Substitutions in a minibinder against a bacterial ubiquinone biosynthesis O-methyltransferase

The target is a bacterial ubiquinone biosynthesis O-methyltransferase.

Target sequence: MSRFTTSLPARYFEDQYARDPDPWNFATSAYEHAKYAATLAALSRDRYAAALEVGCSIGVLTEALAARCDDVLGLDLTELALQQARARCQGLGHVRFARAQVPDEWPDGSFDLILLSEVVYFLDPGDVQRLAARVRRSLRPNGEVLLVHWTGTTHYPLSGDAAAEHFIAATGPFLHPLRQIDTDDYRLDLLAAAQQHDGQP

Starting binder sequence: MAKANYKFSEKVIEMRAEMFLETRAELAEKLEKNGGSDETKEKFERLAKKNDKAIAEFVEAARNNDQDRLAKVAKALAVQLELEDLV

The predicted pose of the binder on its target:
């Protein structure tokens, strides 16, 4: 199967949600719920001050993550998905959502946890470099990044393994890989900020 | 800090090393084009030497799966950020 050679456009995702409010069954899939549990278990801390979730979709992982965080910002490029995420997380005053097409758009502020779950393989290698630059500017001292990627066959610009590998390589100046968990279906990669040298947050 | 439990693949080792070197080459070109002061050029050269040593240590430590050396070199690799800020 031929791969896309450039980052997937916003319309690709918009078309999915226009047909089906949960096209990947994030809310009901036993597989997805087990992966969310593994994602939360892979985190090195019990609590984070400010978390950014890139690619939050309909907010299922976001809702679970909120219990571990003082503040959570979820990003997705699809407003239809965000409408569901806001409804799901209603009553959680510390959870916010914003529409963003990463890496071209990125929120203000800084975070001690950045979660990249099932998003990096939608990007071409150049956009992975730009994503790494965005993460560098917004990651707090002693912050962490958690990668979660399905590793099966796709037509996306990168495989799950290639996405993780490109991101880990691109972030070498400021992130240190601490933990990798491989399953038959997905991988988790926990990265921590290297001790700060002059000039970066 | 959590103890590292990660093994670098040769592919990632090579990609990291290549990215450090390509970025530094781009920064050196930018510094030359912008006509930095003698002080800035001298600092860039000192940091570039530290950067070379950190990259070499990263490659060796990663290929040997030496987690203690990898933890130590992680801080040294951040010198790349100082090079970027200088230019």
């Amino acid at each position: 199967m031929s791969r896309f050679t450039t980052s997937l456009p916003a319309r690709y995702f918009e078309d999915q949600y226009a047909r089906d409010p949960d096209p990947w069954n994030f809310a009901t899939s036993a597989y997805e719920h087990a992966k969310y549990a593994a994602t939360l278990a892979a985190l090195s801390r019990d609590r984070y001050a400010a978390a950014l979730e890139v690619g939050c979709s309909i907010g299922v992982l976001t809702e679970a993550l909120a219990a571990r965080c003082d503040d959570v910002l979820g990003l997705d490029l699809t407003e239809l998905a965000l409408q569901q995420a806001r409804a799901r997380c209603q009553g959680l005053g510390h959870v916010r959502f914003a529409r963003a097409q990463v890496p071209d758009e990125w929120p203000d502020g800084s975070f001690d946890l950045i979660l990249l779950s099932e998003v990096v393989y939608f990007l071409d290698p150049g956009d992975v470099q730009r994503l790494a630059a965005r993460v560098r500017r917004s990651l707090r001292p002693n912050g962490e990044v958690l990668l979660v990627h399905w590793t099966g066959t796709t037509h996306y610009p990168l495989s799950g393994d290639a996405a993780a590998e490109h991101f880990i390589a691109a972030t070498g100046p400021f992130l240190h890989p601490l933990r990798q968990i491989d399953t038959d279906d997905y991988r988790l990669d926990l990265l921590a900020a290297a001790q700060q040298h002059d000039g970066q947050p | 800090m959590a103890k590292a439990n990660y093994k670098f693949s040769e592919k990632v080792i090579e990609m990291r090393a290549e990215m450090f070197l390509e970025t530094r080459a781009e920064l050196a070109e930018k510094l030359e084009k912008n006509g930095g002061s003698d002080e800035t050029k001298e600092k860039f050269e000192r940091l570039a030497k530290k950067n070379d040593k950190a990259i070499a240590e990263f490659v060796e430590a990663a290929r040997n799966n030496d987690q203690d050396r990898l933890a130590k070199v992680a801080k040294a690799l951040a010198v790349q950020l100082e090079l970027e800020d200088l230019v």

All structures here are computed rather than measured, as is every verdict on whether a change strengthens, weakens or maintains binding.

The L81R/E84Q mutant is expected to be a weaker binder than the starting design, which is the first incumbent. In the binder's third helix, L81 lies against target R136 and P173, and E84 forms a salt bridge with R136. The mutant cannot be placed on the target with confidence, so its own contacts are unknown. The substitutions remove a negative charge and add a positive one beside the target arginine, which plausibly turns attraction into repulsion.

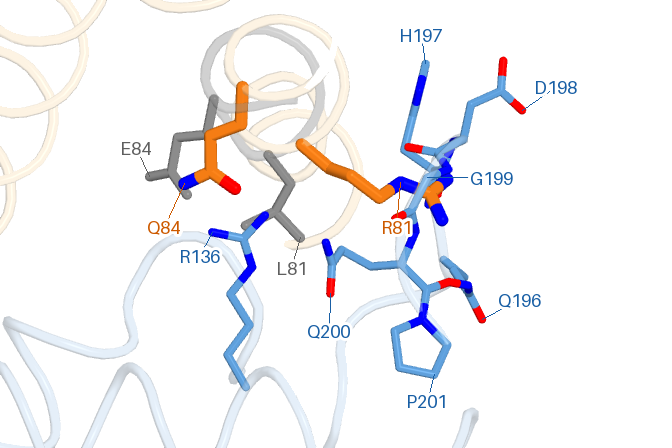
L81R/E84Q is overlaid on the earlier pose near target R136, with old side chains in gray, new ones in orange and target residues in blue. The close-ups each come from a single predicted structure, whose polar contacts are dashed; the description keeps to bonds found in a majority of the models.

M1L/F8N/L70Q is expected to bind much more weakly than the incumbent. Binder F8, in the N-terminal loop, rests on target P177, whereas M1 has no persistent contact and L70, in the third helix, only grazes target H176. No reliable pose emerges. Replacing an aromatic ring with a small polar amide could forfeit the packing on the proline, though the other substitutions may contribute.

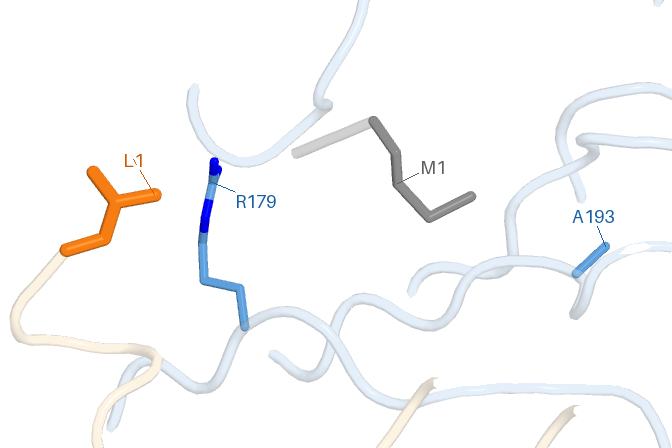
M1L is shown with target R179 and A193, with the mutant superposed on the earlier pose.

With R16K/F20M, a weaker binder is expected. Both positions lie in the binder's first helix. R16 hydrogen-bonds to the backbone of target I168 and L175 and lies against A169 and G172, while F20 covers target G172 and P173. The mutant's placement is uncertain. Lysine keeps the charge but lacks the broad guanidinium group that can bridge backbone carbonyls, and methionine is more flexible than the ring it replaces. Either difference could matter.

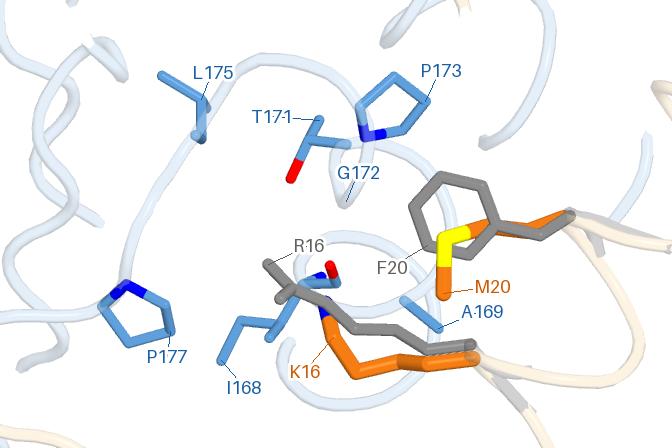
R16K/F20M is overlaid on the earlier pose beside target I168, G172, P173 and L175.

A78Q/L83M is expected to be a far weaker binder. In the binder's third helix, A78 makes only marginal contact with target P173, and L83 has no lasting contact with the target. The mutant has no dependable pose, and these sparse contacts do not explain so large a loss. Glutamine may need more room than position 78 offers.

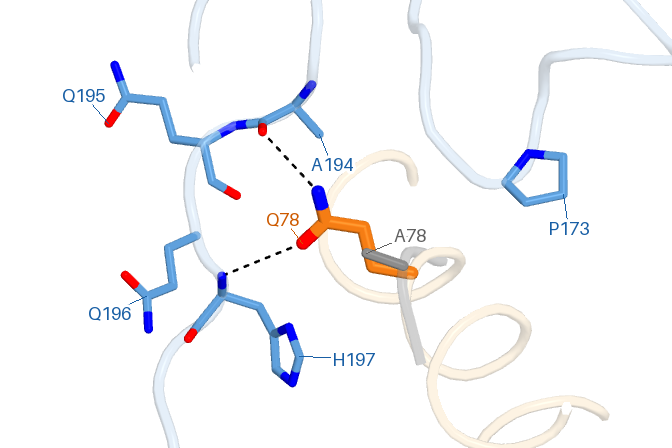
A78Q is shown with target P173 and A194 through H197.

For F8V/S9I, the expectation is much weaker binding. The substitutions affect the binder loop leading into the first helix, where F8 sits on target P177 and S9 brushes target E165. The complex is no longer modelled with confidence. Valine may be too short to cover the proline, and adjacent β-branched residues could also alter the path of the loop.

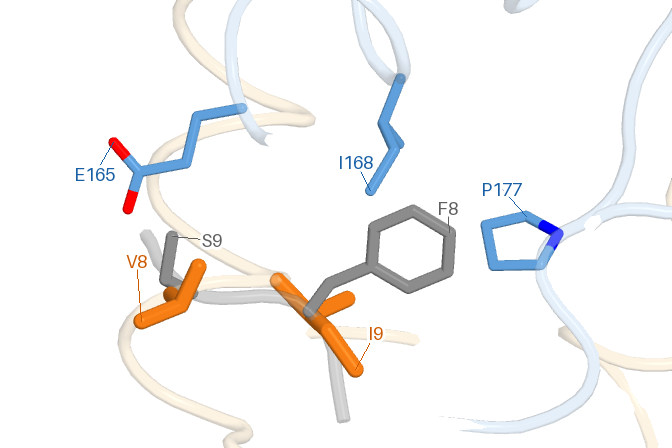
F8V/S9I is superposed on the earlier pose near target E165, I168 and P177.

The A4I/R16I mutant is expected to be a much weaker binder than the incumbent. Binder A4, in the N-terminal loop, touches target L178, and R16 supplies the hydrogen bonds to the backbone of target I168 and L175. No trustworthy pose is obtained. An isoleucine side chain cannot donate hydrogen bonds, making position 16 the likelier cause, although added bulk at position 4 cannot be excluded.

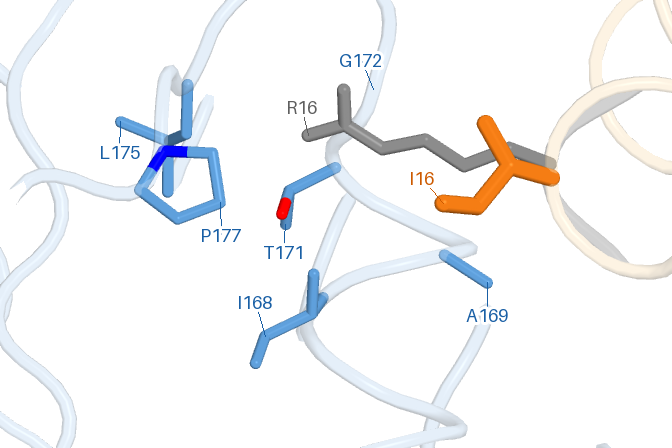
R16I is overlaid on the earlier pose among target I168, A169, G172 and L175.

F20A/Q80F is expected to weaken binding greatly. Binder F20 and Q80 approach target P173 from the first and third helices, respectively, and F20 also covers target G172. The mutant's position on the target is unresolved. Alanine removes most of the nonpolar surface at position 20, and a ring added on the other helix apparently does not compensate, or may itself crowd the target loop.

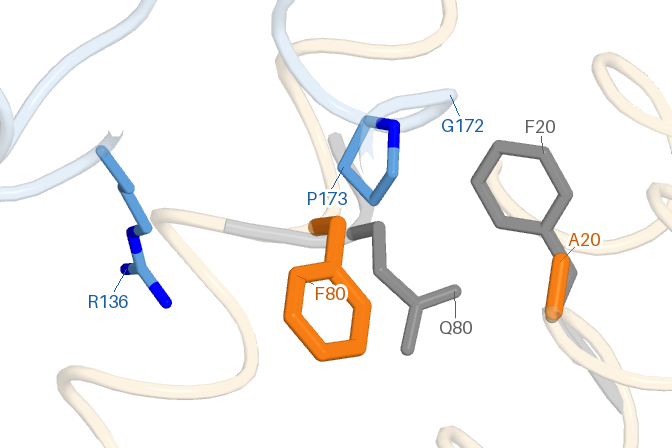
F20A/Q80F is superposed on the earlier pose with target R136, G172 and P173.

N5D/M19F is expected to be a far stronger binder, and it becomes the incumbent. In the N-terminal loop, binder N5 has a backbone-to-backbone hydrogen bond with target L178. D5 keeps this pairing, extends it to target Q180 and lies against R179, where a negative charge should be welcome. In the first helix, binder F19 retains the contacts of methionine with target Q129, A169 and A170 and also reaches P173. A rigid ring plausibly suits the shallow surface formed by the alanines. Both sites gain contacts, so neither substitution can take sole credit.

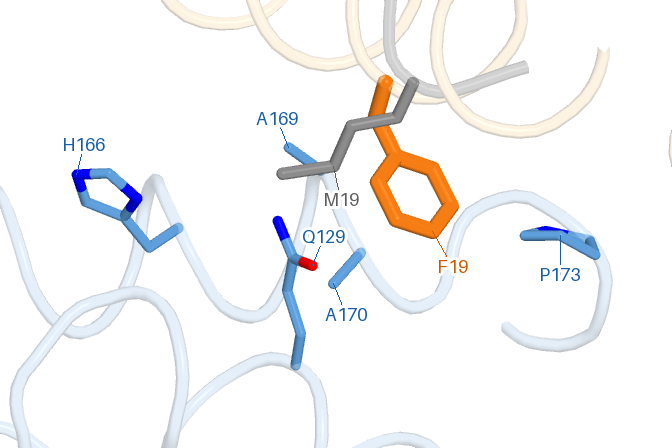
M19F is shown with target Q129, H166, A169, A170 and P173.

Against this new incumbent, K3A/R16H/L70Y is expected to be a much weaker binder. Binder K3 and L70 only skim target L178 and H176, respectively, whereas R16 is hydrogen-bonded to the target backbone. The mutant lacks a reliable pose. Histidine is shorter than arginine and mostly uncharged, so it probably cannot span target I168 and L175 in the same way, though the accompanying substitutions leave the cause unproven.

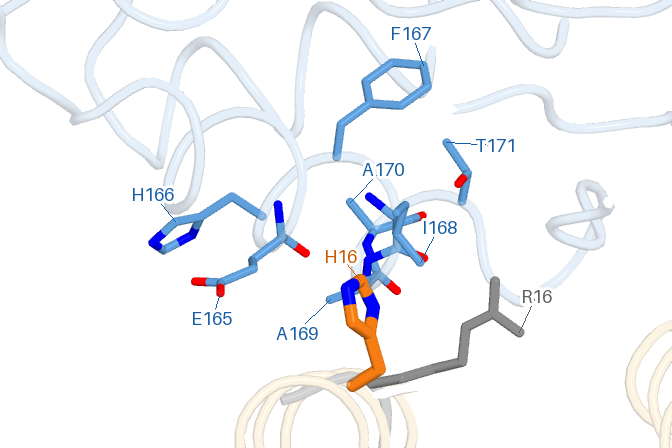
R16H is overlaid on the earlier pose beside target E165 through T171.

Much weaker binding is expected of A76G/A78R. Both residues belong to the binder's third helix, where A76 has no consistent target contact and A78 lies just within reach of target P173. The mutant is not confidently positioned, and the old contacts offer little explanation. A long, charged arginine may fit poorly at position 78, while glycine may make the helix more flexible.

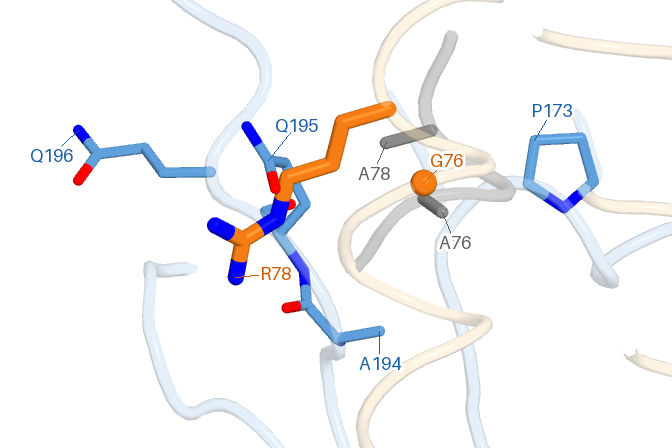
A76G/A78R is superposed on the earlier pose near target P173, A194, Q195 and Q196.

D5Y/D85N is expected to be a far weaker binder than the incumbent. Binder D5 pairs with the backbone of target L178 and Q180 and sits against R179, while D85, in the third helix, now only grazes target Q200. The mutant yields no dependable pose. Tyrosine could in principle make the same backbone bonds, so its bulk or the loss of negative charge from both positions is a more plausible cause.

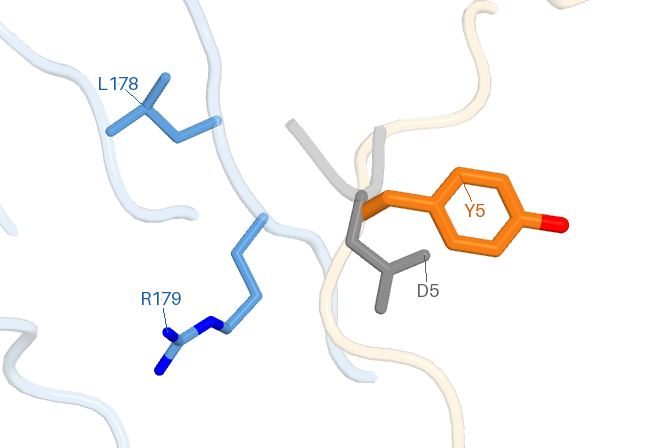
D5Y is shown beside target L178 and R179.

The D5N/V12F/E82Q mutant is expected to bind far more weakly. It adopts a different pose, although the restored binder N5 keeps the backbone bonds to target L178 and Q180 and the contact with R179. In the first helix, binder V12 rests on target E165, but F12 instead meets target D182 and R187. Position 82 has no stable target contact in either form. The ring may be too large for the space beside E165, displacing the helix. Backbone pairing at position 5 evidently does not suffice to hold the pose.

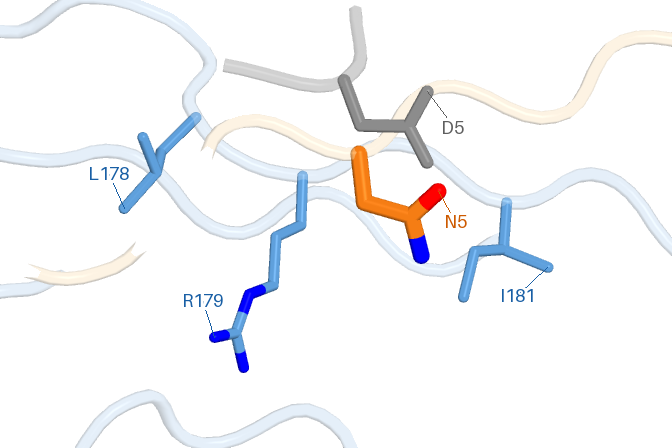
D5N is shown with target L178, R179 and I181.

M15L/F20L/A76G is expected to be a stronger binder and takes over as the incumbent. Binder M15 lies against target E165 and H166, whereas L15 contacts H166 and A169. Binder L20 keeps the contact with target P173 but gives up G172, which binder L77 now touches. G76, like the alanine before it, has no lasting target contact. Binder F19 and Q80 lose their contacts with target P173, and binder A74 leaves target H176. The compact leucines may let the helices settle more snugly, but no substitution is isolated. Because G76 is tolerated here, arginine becomes the likelier culprit in A76G/A78R.

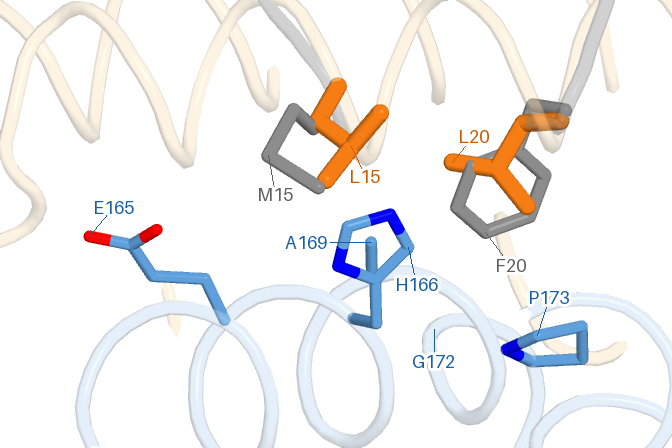
M15L/F20L is shown with target E165, H166, A169, G172 and P173.

Relative to this incumbent, V12A/R16M is expected to be a much weaker binder. Binder V12 contacts target E165, and R16, a helical turn away, bonds to the backbone of target I168 and L175. No confident placement is found. Methionine offers a long nonpolar chain but no hydrogen-bond donor, and alanine reduces the packing surface at position 12, so both may loosen the first helix's hold.

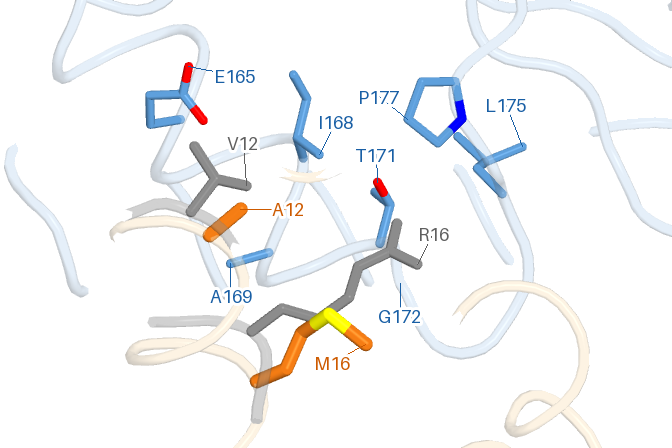
V12A/R16M is shown with target E165, I168, A169, G172 and L175.

For A74N/L81M, weaker binding is expected. In the third helix, binder A74 only brushes target A194, whereas N74 lies against target H176 and hydrogen-bonds to it. Binder M81 keeps the contact of leucine with target R136 but exchanges P173 for F174, and binder L77 loses target G172. The new hydrogen bond may not repay the cost of desolvating an amide and losing the packing on the G172–P173 loop.

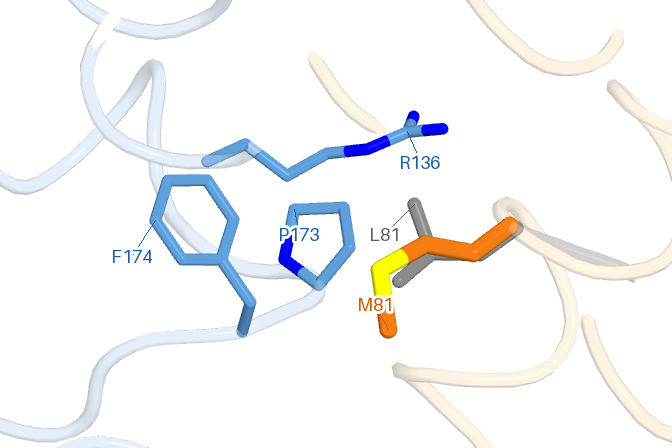
L81M is shown with target R136, P173 and F174.

M1T/R16E is expected to be a far weaker binder. In the incumbent, binder M1 rests on target L178, and R16 maintains its bonds to the target backbone. The mutant cannot be posed reliably. Glutamate would present a negative charge to carbonyl oxygens that need a donor, which probably accounts for much of the loss. The shorter threonine may also give up the contact with L178.

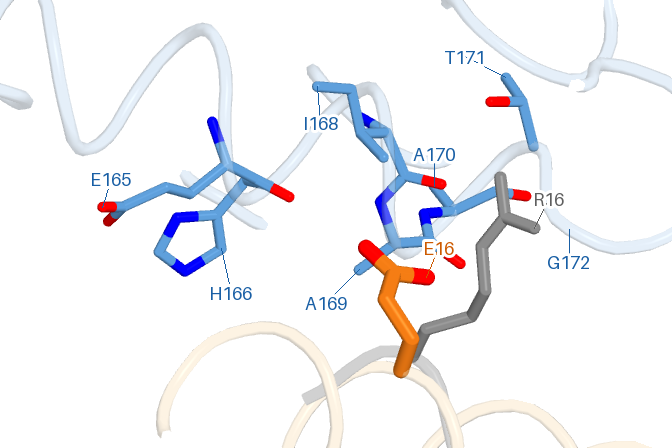
R16E is overlaid on the earlier pose near target E165, I168, A169 and G172.

With R16M/K75I, binding is expected to fall sharply. Binder K75, in the third helix, has only a glancing contact with target D198, in contrast to the close engagement of R16 with target I168 and L175. The pose is again uncertain. R16M has now given this result with different partner substitutions, which strengthens the inference that the arginine's hydrogen bonds matter.

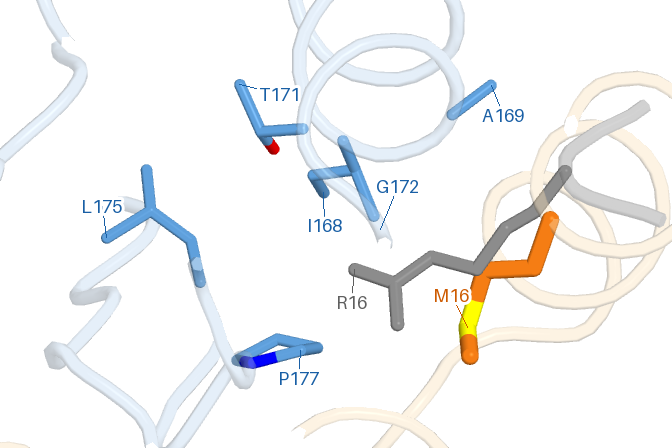
R16M is superposed on the earlier pose among target I168, A169, G172 and L175.

A4N/F8M/A78L is expected to be a much weaker binder than the incumbent. Binder N4 and M8 preserve their predecessors' contacts with target L178 and P177, respectively. Binder A78 scarcely reaches target P173, whereas L78 lies against target F174, A194 and Q196. Elsewhere, binder D5 loses its backbone bond to target L178, binder Y6 loses target I168, and binder L77 loses target G172. The larger residue at position 78 may push the binder out of register, although the loop substitutions could also disturb the backbone pairing.

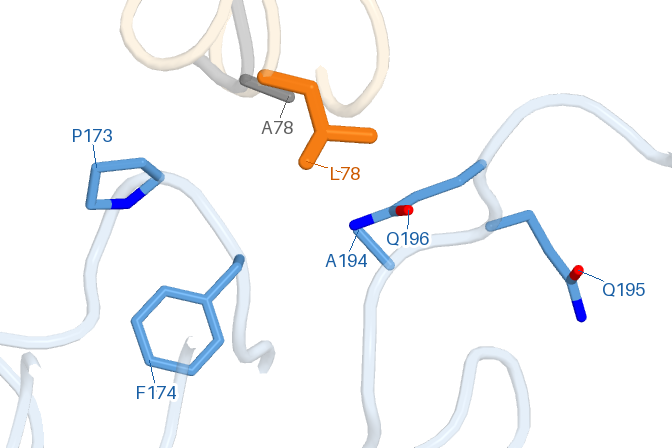
A78L is shown with target P173, F174, A194, Q195 and Q196.

The best design overall carries N5D/M15L/M19F/F20L/A76G. It is expected to be a far stronger binder than the starting design, and its interface is modelled with confidence.

Final binder sequence: MAKADYKFSEKVIELRAEFLLETRAELAEKLEKNGGSDETKEKFERLAKKNDKAIAEFVEAARNNDQDRLAKVAKGLAVQLELEDLV

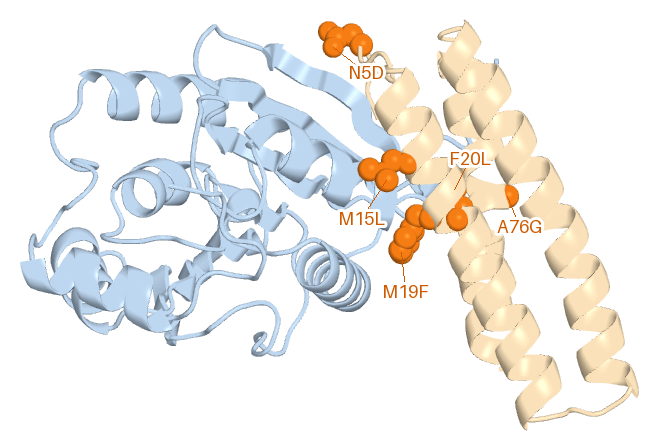
The whole final complex is shown with the target in pale blue, the binder in pale orange and side chains that differ from the start as orange spheres.

The predictions favor a binder that engages the target's L178 strand, the helix around A169 and the G172–P173 loop together. In the binder's N-terminal loop, D5 and Y6 pair with the backbone of target L178, Y6 also packs along the neighboring target residues, and F8 covers target P177. In the first helix, arginine is favored at position 16 for its hydrogen bonds to the backbone of target I168 and L175. Around it, the preferred binder side chains are K11 for a salt bridge and a compact V12 at target E165, L15 against target H166 and A169, an aromatic F19 over target A169 and A170, and L20 on target P173. In the third helix, binder L77 covers target G172, L81 lies against target R136 and P173, and an acidic E84 pairs with R136.

The predictions disfavor mutants that replace binder R16 or F8, enlarge A78, put a bulky ring at position 5 or 12, or bring positive charge toward target R136. They also disfavor new contacts gained at the expense of backbone pairing or packing on the target loop. Every mutant combines substitutions, so these preferences are inferences, best supported where a pattern recurs, as at binder positions 8, 16 and 78.